How do you hold a surface that mixes exposed aromatic rings and leucines with charged and polar side chains? The greasy parts favor being covered, while the polar parts need new partners for any water they lose. That is the problem posed by this site on ycf35, an uncharacterized protein from Guillardia theta.

The target sequence: MSHFSKIKTALKDLDLLKQSLNDLAIKWYVKDNIVKGYKDQITFANIVIPQNNNYDIGFVWNGVEYQLVADLQFWQQPWSVEFFLNKLTQRYAYNSILKMANDTGFHPVNETVKENGLIKLTLQRWRP

The starting binder, an antibody Fv: VH: QVQLVQSGAEVKKPGASVKVSCKASGYIFTTYAIEWVRQAPRQGLEWMGEINALLDYARLNQKFKDRVTMTRDTSTSTVYMELSSLRSEDTAVYYCARSENPLPFAYWGQGTLVTVSS VL: DIVMTQTPLSLSVTPGQPASISCRSSQSLRVSRDLNFLYWYLHKPGQPPQLLIYEGSNRASGVPDRFSGSGSGTDFTLKISRVEAEDVGVYYCMQQRLTPYTFGGGTKVEIK

Predicted structure:
Amino acid sequence: MSHFSKIKTALKDLDLLKQSLNDLAIKWYVKDNIVKGYKDQITFANIVIPQNNNYDIGFVWNGVEYQLVADLQFWQQPWSVEFFLNKLTQRYAYNSILKMANDTGFHPVNETVKENGLIKLTLQRWRP
Amino acid sequence: QVQLVQSGAEVKKPGASVKVSCKASGYIFTTYAIEWVRQAPRQGLEWMGEINALLDYARLNQKFKDRVTMTRDTSTSTVYMELSSLRSEDTAVYYCARSENPLPFAYWGQGTLVTVSS
Amino acid sequence: DIVMTQTPLSLSVTPGQPASISCRSSQSLRVSRDLNFLYWYLHKPGQPPQLLIYEGSNRASGVPDRFSGSGSGTDFTLKISRVEAEDVGVYYCMQQRLTPYTFGGGTKVEIK
């Protein structure tokens, strides 16, 4: 019986995932043998989020997307998995917009946080 | 440029509380954790905790968890650290610092001297 | 808690001479083959602490190349190839492997 849960996400770009974890101030690293489920299983993950109990959280590429892989019995984060993935996905979408803007010749010139938590982003075209 | 400006020095009696502020500027306040670190006279640095603005969560050193509260105000880009039930050994310079990956405690406030004396 | 032990507690160094500071952790700080969650700071008199070395061996921006970090696992070293007058202060190692994040006890460097 596996202790690991694998949770579907829509996270596909590794660099956007890294940036989004950074924006949330989440400590992470890349590891070859990645998510520790020390009860006789090794789950490979591209991103590891360490926990004090050594039952680390992973983001594992499955050929389509990065899945969150964790033993939910040992989830030691002060937020629920659902809350975390919601915030991460929101940040990923934000960073995807920034990347797309930059790739098409725009850059951010202003950013404001609205009272409901939404972020207004003002972009300006690069001048060749 | 990143700037962390802390509230001024305070003198407190044992048993009181102190609330130190740290006003951030020069960056998007919500995307970085703010750490609190103190240094007692002739002592080393001691991590007290961190507050994460996007997740709205404080991670506290268990040594202080019953006496320390960390809060934030995104409208003023300010974080607060409140230490209650003060003792003479809490006399220290209290620093806020901004962390980022891979550079923890990369930018520091000027420090706030809190003196606890009767 | 991870205990961080620095030696020596103080150093008196002739300007231009090398200095070496040791930091030992009670648990491994290594998280992958070449990645250690170990950091070095300098606390100069009258200033807040300054990051020198991150992740064991990388110099922070603006840090002179006379500073170098090495080591892995539980044993780490900060070296100053030629000590300058502006290097006076207390040097701290710090770990981010586990919370609470902990600092070493410090190594005071003086010019003599």
């Amino acid at each position: 019986m596996s202790h690991f849960s694998k949770i579907k996400t829509a996270l596909k770009d590794l660099d956007l995932l890294k940036q989004s974890l950074n924006d949330l101030a989440i400590k992470w690293y890349v590891k070859d043998n990645i998510v520790k489920g020390y009860k006789d299983q090794i789950t490979f993950a591209n991103i590891v989020i360490p926990q004090n109990n050594n039952y680390d959280i992973g983001f594992v590429w499955n050929g389509v997307e990065y899945q969150l892989v964790a033993d939910l019995q040992f989830w030691q984060q002060p937020w629920s998995v659902e809350f975390f993935l919601n915030k991460l996905t929101q940040r990923y979408a934000y960073n995807s917009i920034l990347k797309m803007a930059n790739d098409t010749g725009f850059h951010p010139v202003n950013e404001t946080v609205k009272e409901n938590g939404l972020i207004k982003l003002t972009l300006q075209r690069w001048r060749p | 440029q990143v700037q962390l400006v802390q509230s001024g020095a305070e003198v407190k009696k044992p048993g009181a509380s102190v609330k130190v502020s740290c006003k951030a500027s020069g960056y998007i306040f919500t995307t970085y954790a703010i750490e609190w670190v103190r240094q007692a006279p002739r002592q080393g640095l001691e991590w007290m905790g961190e507050i994460n603005a996007l997740l709205d969560y404080a991670r506290l050193n268990q040594k202080f968890k019953d006496r320390v509260t960390m809060t934030r105000d995104t409208s003023t880009s300010t974080v607060y650290m409140e230490l209650s039930s003060l003792r003479s050994e809490d006399t220290a310079v209290y620093y806020c610092a901004r962390s980022e990956n891979p550079l923890p405690f990369a930018y520091w406030g000027q420090g706030t001297l809190v003196t606890v004396s009767s | 808690d991870i205990v961080m032990t620095q030696t020596p507690l103080s150093l008196s160094v002739t300007p231009g001479q090398p200095a070496s500071i040791s930091c030992r952790s009670s648990q491994s700080l290594r998280v992958s083959r070449d990645l250690n969650f170990l950091y070095w700071y300098l606390h100069k008199p009258g200033q807040p602490p300054q990051l020198l070395i991150y992740e064991g061996s990388n110099r922070a921006s603006g840090v002179p190349d006379r500073f170098s970090g090495s080591g892995s696992g539980t044993d780490f070293t900060l070296k100053i190839s030629r000590v300058e007058a502006e290097d006076v202060g207390v040097y701290y190692c710090m770990q981010q492997r586990l919370t609470p994040y902990t600092f070493g006890g410090g190594t005071k460097v003086e010019i003599k």

Binder residues carry H: or L: for the heavy or light chain, and target residues have no prefix. Numbering runs sequentially along each chain instead of following an antibody scheme. Nothing here is measured in a lab: every structure and outcome is a computed prediction.

At the outset, the second heavy-chain binding loop, CDR-H2, lies against Leu24, Pro78 and Trp79, while the light chain meets Lys27, Tyr29, Asn52 and Asn54. Each step makes one swap in the best design so far.

Does L:Ser32→Phe strengthen the binder's hold on the target? This CDR-L1 serine only grazes Tyr29 and Val30. No, predicted binding gets far weaker. The complex can no longer be modelled reliably, so there are no new contacts to interpret, though the ring may simply be too bulky here. Serine stays.

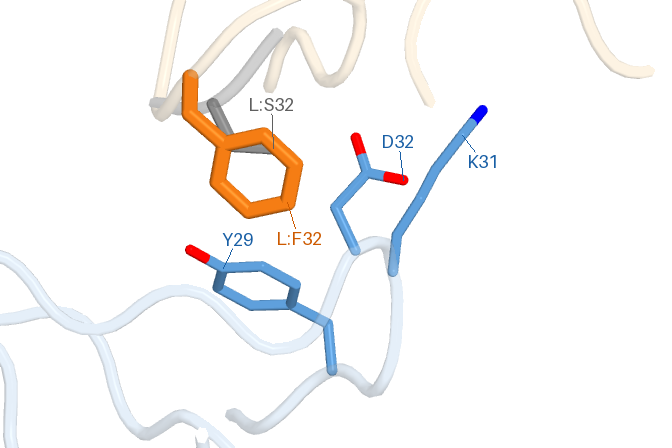
L:Ser32→Phe near Tyr29, Lys31 and Asp32, with the old binder laid onto the new pose, the old side chain gray, the new one orange and target residues blue. Each close-up shows one of several predicted models, with close polar atoms joined by dashes; the description keeps to bonds found in a majority of the models.

How does H:Tyr57→Phe alter the interaction? The tyrosine, in CDR-H2, rests on Pro78 and Trp79. The predicted interaction is essentially unaltered, and the swap is not kept. Phenylalanine lies against Trp79 and Phe83, suggesting that this nonpolar patch asks for little from the tyrosine's hydroxyl.

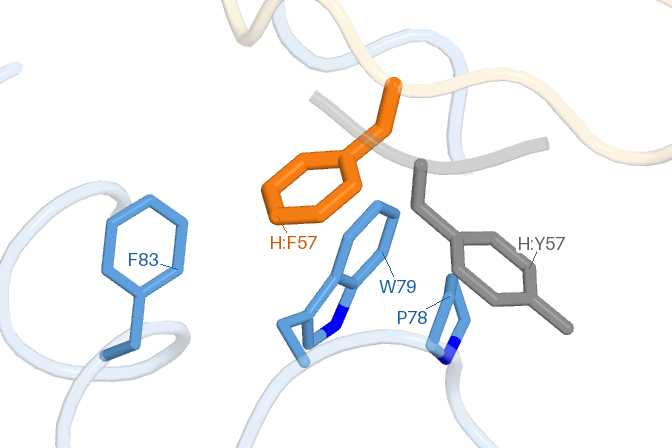
H:Tyr57→Phe beside the target's Pro78, Trp79 and Phe83.

Is H:Thr31→Asn expected to keep, gain or lose binding? This CDR-H1 threonine brushes Asn22, Asp23 and Arg91. The variant is predicted to lose binding and is dropped. Asparagine sits against Asp23 and hydrogen-bonds to Arg91, but H:Leu54 leaves Asp23 and Leu24, and H:Leu55 leaves Trp79. The polar gains may not repay that lost packing.

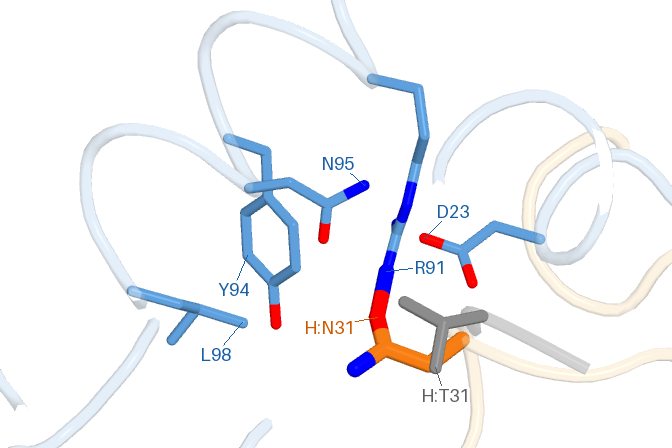
H:Thr31→Asn near Asp23, Arg91 and Tyr94, with the old binder laid onto the new pose.

Could H:Ala33→Tyr cost the binder some grip? The small CDR-H1 alanine makes glancing contact with Ala25. Yes, the modelled grip loosens, so alanine remains. Tyrosine does press on Ala25, yet H:Leu54 again loses Asp23 and Leu24, and H:Ile28 loses Glu111. The large ring plausibly props the neighboring surfaces apart.

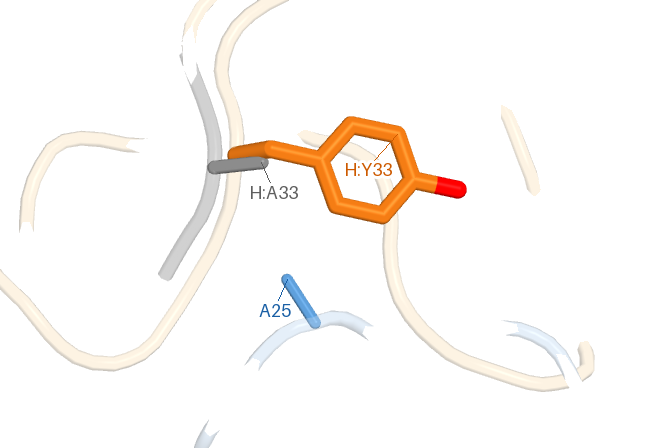
H:Ala33→Tyr next to the target's Ala25.

Does H:Ser99→Asn give a stronger hold? This serine in CDR-H3 has no consistent contact with the target. No, computed binding gets weaker, and the swap is discarded. Asparagine just reaches Ala25, and contacts appear elsewhere while H:Leu54 slips off Asp23. These changes offer no clear explanation for the loss.

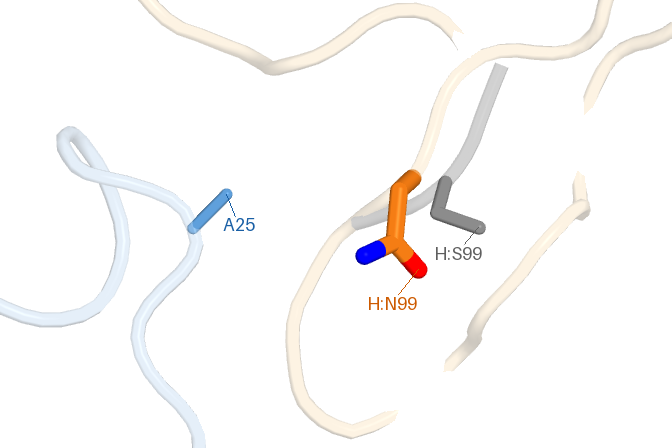
H:Ser99→Asn with the target's Ala25.

What does L:Arg97→Ser do to the interaction? From CDR-L3, the arginine hydrogen-bonds to Asn54. The predicted interaction is diminished, so arginine stays. Serine only skims Lys27 and Asn52 and is probably too short to replace the bond to Asn54, although heavy-chain contacts shift as well.

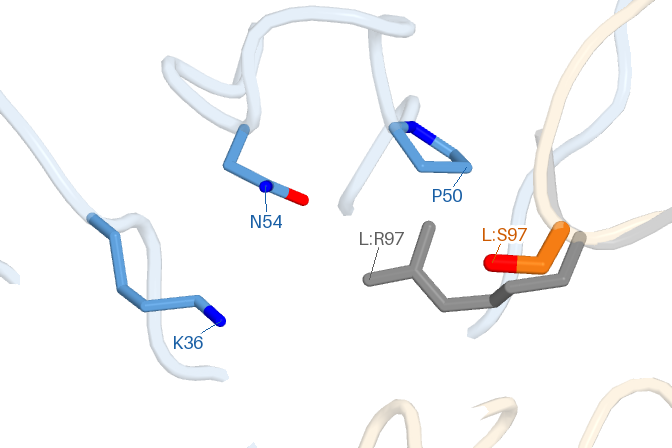
L:Arg97→Ser near the target's Lys36, Pro50 and Asn54.

Should we expect H:Asn101→Leu to keep, gain or lose binding? This CDR-H3 asparagine forms a hydrogen bond with Asn22. The prediction is a large loss, and the swap is set aside. No trustworthy bound arrangement emerges. Leucine is similar in size but its side chain cannot hydrogen-bond, which suggests that the polar amide matters here.

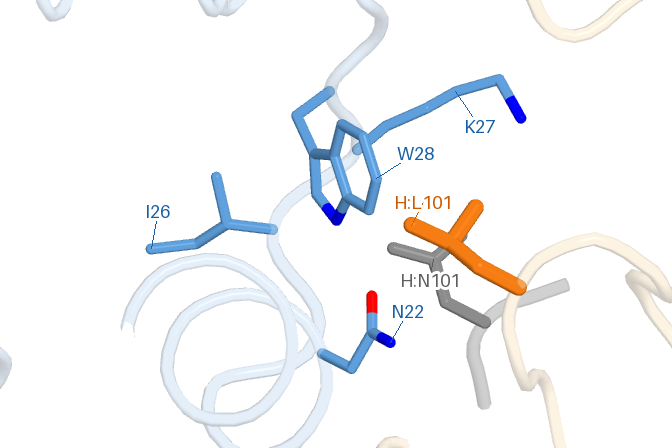
H:Asn101→Leu among the target's Asn22, Ile26, Lys27 and Trp28.

Could H:Thr31→Gln loosen the grip? This is the CDR-H1 threonine that lightly meets Asn22, Asp23 and Arg91. No, the predicted grip stays about as before, and threonine is retained. Glutamine leans on Asp23. As with asparagine, CDR-H2 loses some packing, but here H:Ile28 gains Val109 and Asn110 and H:Ala33 settles on Ala25, which may compensate.

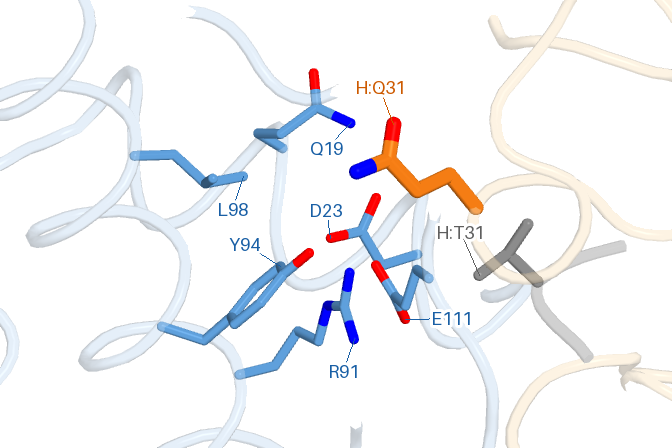
H:Thr31→Gln with target residues including Asp23, Arg91 and Glu111.

Does H:Thr30→Glu strengthen the hold? The threonine, also in CDR-H1, is in marginal contact with Asp23 and Val113. Yes, predicted binding strengthens slightly, making this the best design so far. Glutamate merely grazes Asp23, an unlikely partner given their like charges. Elsewhere, H:Leu55 gains Ile26, while H:Ile28 leaves Glu111 and H:Leu54 leaves Asp23. Any benefit may be indirect, through a small shift in how the loops sit.

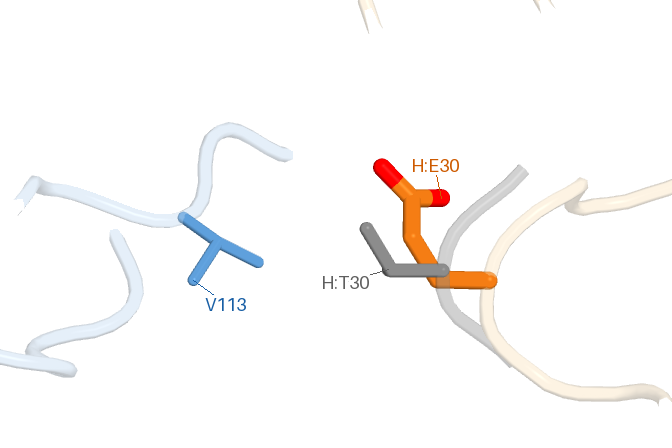
H:Thr30→Glu near the target's Val113.

How does H:Leu54→Asp change the interaction? This CDR-H2 leucine nestles against Leu24 and Arg91. The modelled interaction is diminished, and leucine stays. Aspartate still touches Leu24 but forms no salt bridge with Arg91, and H:Leu55 loses Leu24. Putting a charge against a greasy side chain probably costs more than new contacts from H:Phe29 return.

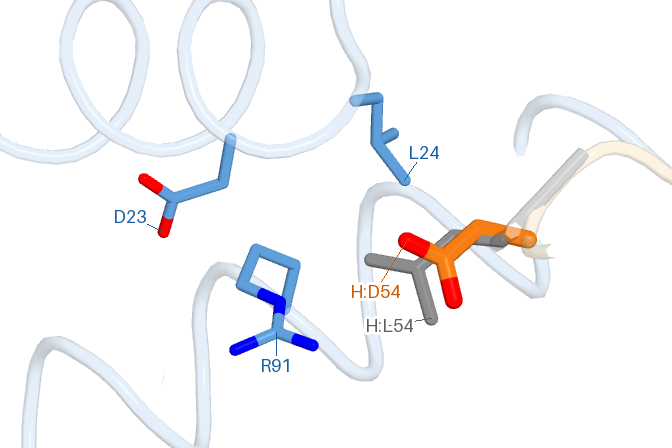
H:Leu54→Asp beside the target's Asp23, Leu24 and Arg91.

Is L:Gln96→Asp likely to keep, gain or lose binding? The CDR-L3 glutamine lies against Lys27 and hydrogen-bonds to it. The variant is predicted to gain binding and becomes the best design so far. Aspartate preserves the packing and forms a salt bridge with Lys27, with no contact changes elsewhere. The likely reason is that a negative charge suits the lysine's positive tip better than a neutral amide does.

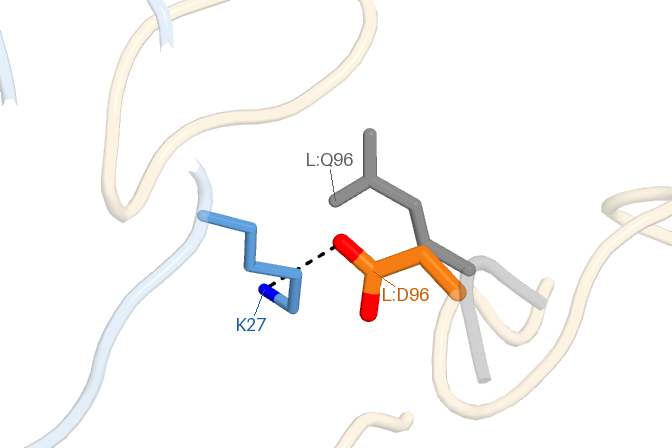
L:Gln96→Asp next to the target's Lys27.

Could H:Glu30→Ile cost some grip? The recently introduced CDR-H1 glutamate does no more than brush Asp23. Yes, the computed grip loosens, so glutamate is kept. Isoleucine reaches Glu111 and Val113, but H:Asn52 trades its bond to the Leu24 backbone for one to the Asp23 backbone, H:Leu55 loses Ile26, and H:Asn101 stops packing against Trp28. Contact at the rim seems to come at the expense of the center.

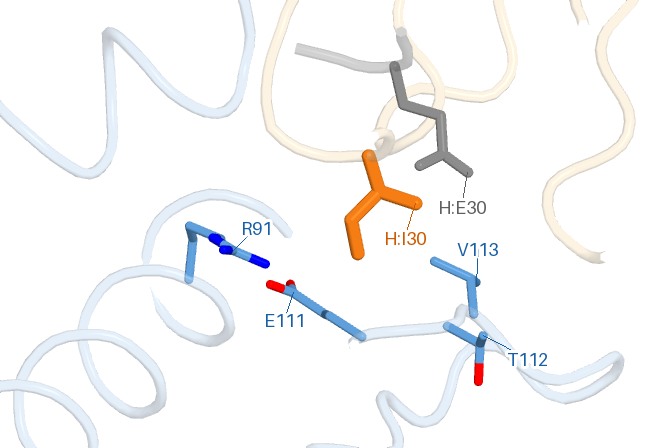
H:Glu30→Ile near the target's Arg91, Glu111, Thr112 and Val113.

Does L:Arg30→Gln make the binder hold more firmly? This CDR-L1 arginine has no regular partner on the target. No, predicted binding stays roughly where it was, and the swap is left behind. Glutamine finds no partner either, as expected of a position outside the contact surface.

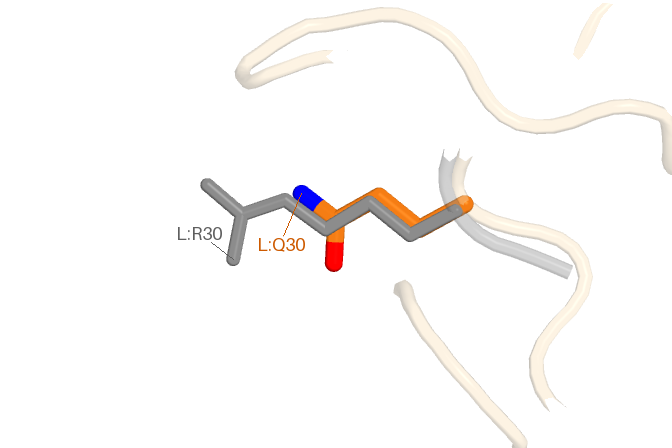
L:Arg30→Gln, with no target residue close enough to draw.

How does H:Tyr57→Phe affect the interaction with H:Glu30 and L:Asp96 in place? The tyrosine still covers Pro78 and Trp79. The computed interaction is about the same, and tyrosine remains. Phenylalanine covers the same residues, again pointing to the ring as the working part of this side chain.

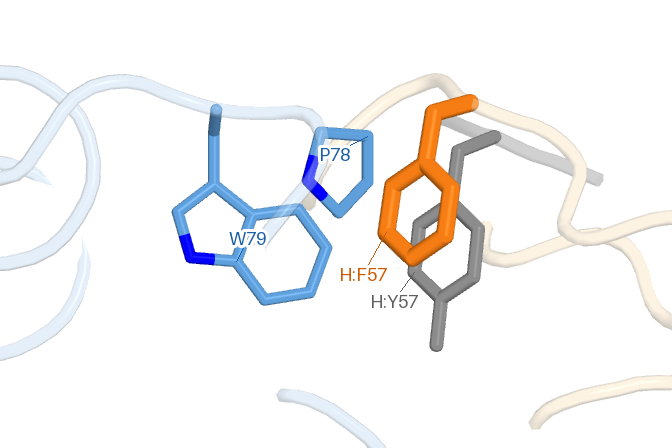
H:Tyr57→Phe against the target's Pro78 and Trp79.

Would L:Val31→Ile keep, gain or lose binding? The CDR-L1 valine sits against Tyr29. It is expected to lose binding, so valine stays. Isoleucine also meets Tyr29, but across the interface H:Asn101 exchanges its Trp28 contacts for a bond to Asn22, and H:Leu54 loses Arg91. One extra carbon in a snug spot may be enough to tilt the binder.

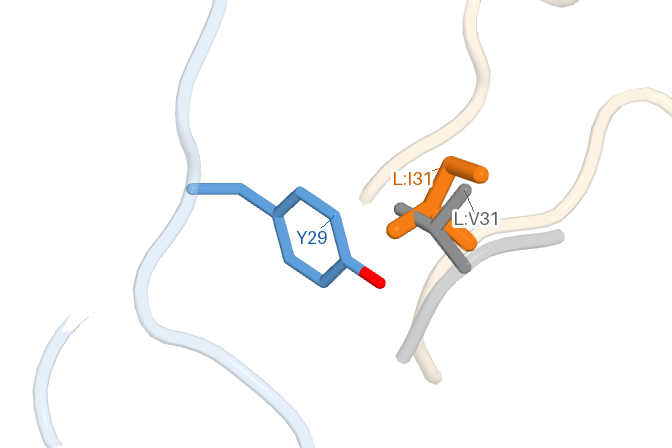
L:Val31→Ile beside the target's Tyr29.

Could L:Leu98→Lys cost the binder part of its grip? This CDR-L3 leucine rests on the target's Asn52. No, the predicted grip tightens slightly, and this is now the best design so far. Lysine keeps that contact and adds hydrogen bonds to Asn54 and the backbone of Asn52. Its hydrocarbon stem probably does the leucine's job while its amino group serves the polar loop.

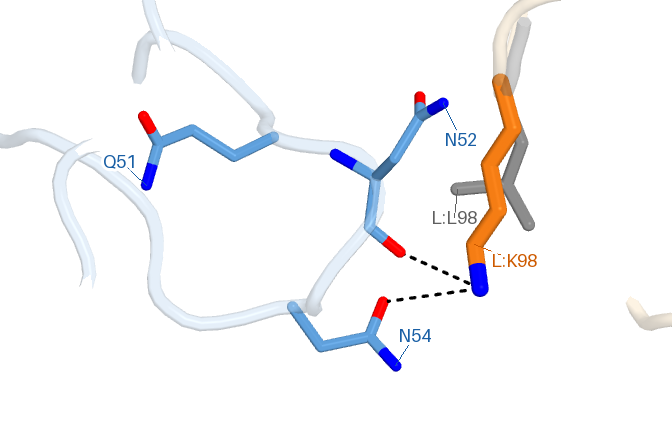
L:Leu98→Lys with the target's Gln51, Asn52 and Asn54.

Does L:Arg33→Lys strengthen binding? The arginine, in CDR-L1, makes no lasting contact with the target. No, modelled binding hardly moves, and arginine is retained. Lysine does not engage the target either and carries the same charge, so there is probably little difference for the target to sense.

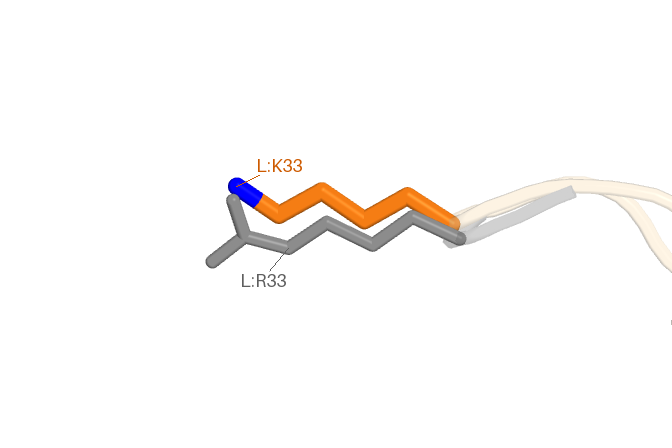
L:Arg33→Lys, with no target residue near enough to appear.

What effect does H:Tyr57→Phe have once L:Lys98 is also present? The tyrosine's partners are still Pro78 and Trp79. It leaves the predicted interaction much as it was and is not adopted. Phenylalanine keeps both partners despite some reshuffling elsewhere, so the hydroxyl looks dispensable in this setting too.

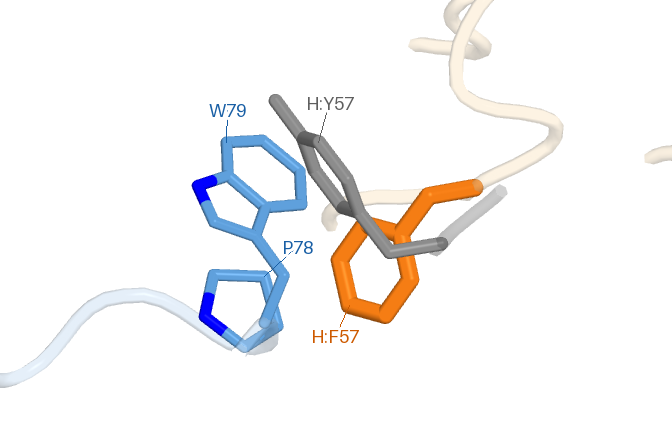
H:Tyr57→Phe alongside the target's Pro78 and Trp79.

Is H:Tyr32→His expected to keep, gain or lose binding? This CDR-H1 tyrosine only skims Ala25. The variant is predicted to keep about the same binding, and tyrosine stays. Histidine makes faint contact with Asp23 and Ala25, suggesting that neither ring bears much of the load.

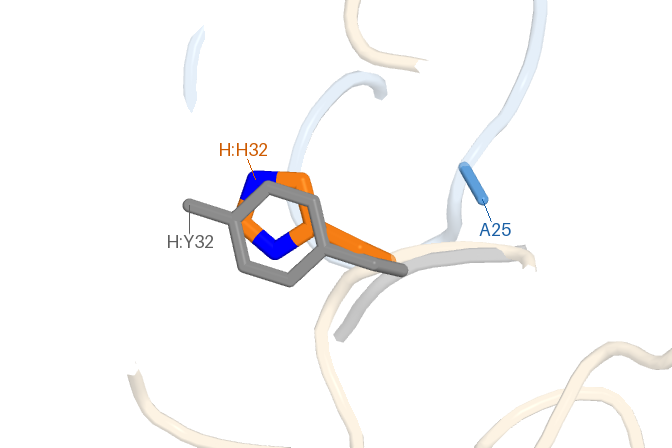
H:Tyr32→His near the target's Ala25.

The best design overall carries H:Thr30→Glu + L:Gln96→Asp + L:Leu98→Lys. One clear gain and two slight ones add up to far better predicted binding than at the start, with a confidently modelled interface.

Its sequence: VH: QVQLVQSGAEVKKPGASVKVSCKASGYIFETYAIEWVRQAPRQGLEWMGEINALLDYARLNQKFKDRVTMTRDTSTSTVYMELSSLRSEDTAVYYCARSENPLPFAYWGQGTLVTVSS VL: DIVMTQTPLSLSVTPGQPASISCRSSQSLRVSRDLNFLYWYLHKPGQPPQLLIYEGSNRASGVPDRFSGSGSGTDFTLKISRVEAEDVGVYYCMQDRKTPYTFGGGTKVEIK

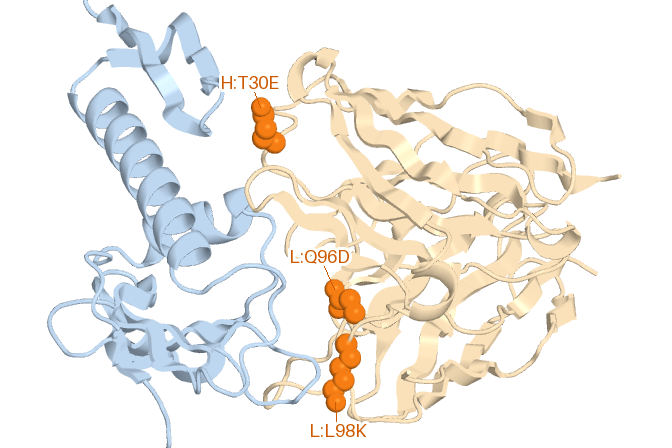
The whole final complex, with the target pale blue, the binder pale orange and side chains that differ from the start as orange spheres.

So what does this target want? On the light chain, the predictions favor an acid at L:96 to pair with Lys27, which also meets L:Phe37 and hydrogen-bonds to L:Tyr39. Tyr29 is covered by the nonpolar L:Val31, L:Leu35 and L:Phe37, with valine preferred over isoleucine at L:31. Near Asn52 and Asn54, long hydrogen-bond donors fare best at L:97 and L:98, alongside the bonds from L:Thr99.

On the heavy chain, the predictions favor keeping the leucines at H:54 and H:55 over Leu24 and its neighbors, and an aromatic ring, tyrosine or phenylalanine, at H:57 over Pro78 and Trp79. The amides of H:Asn52 and H:Asn101 bond to the target's backbone, and glutamate has a small edge at H:30.

The predictions argue against large rings at L:32 and H:33, a greasy residue at H:101 or H:30, an acid at H:54, and asparagine at H:31 or H:99. Above all, they favor better chemistry at existing contacts over new contacts that disturb the packing around Leu24, Ile26 and Trp28.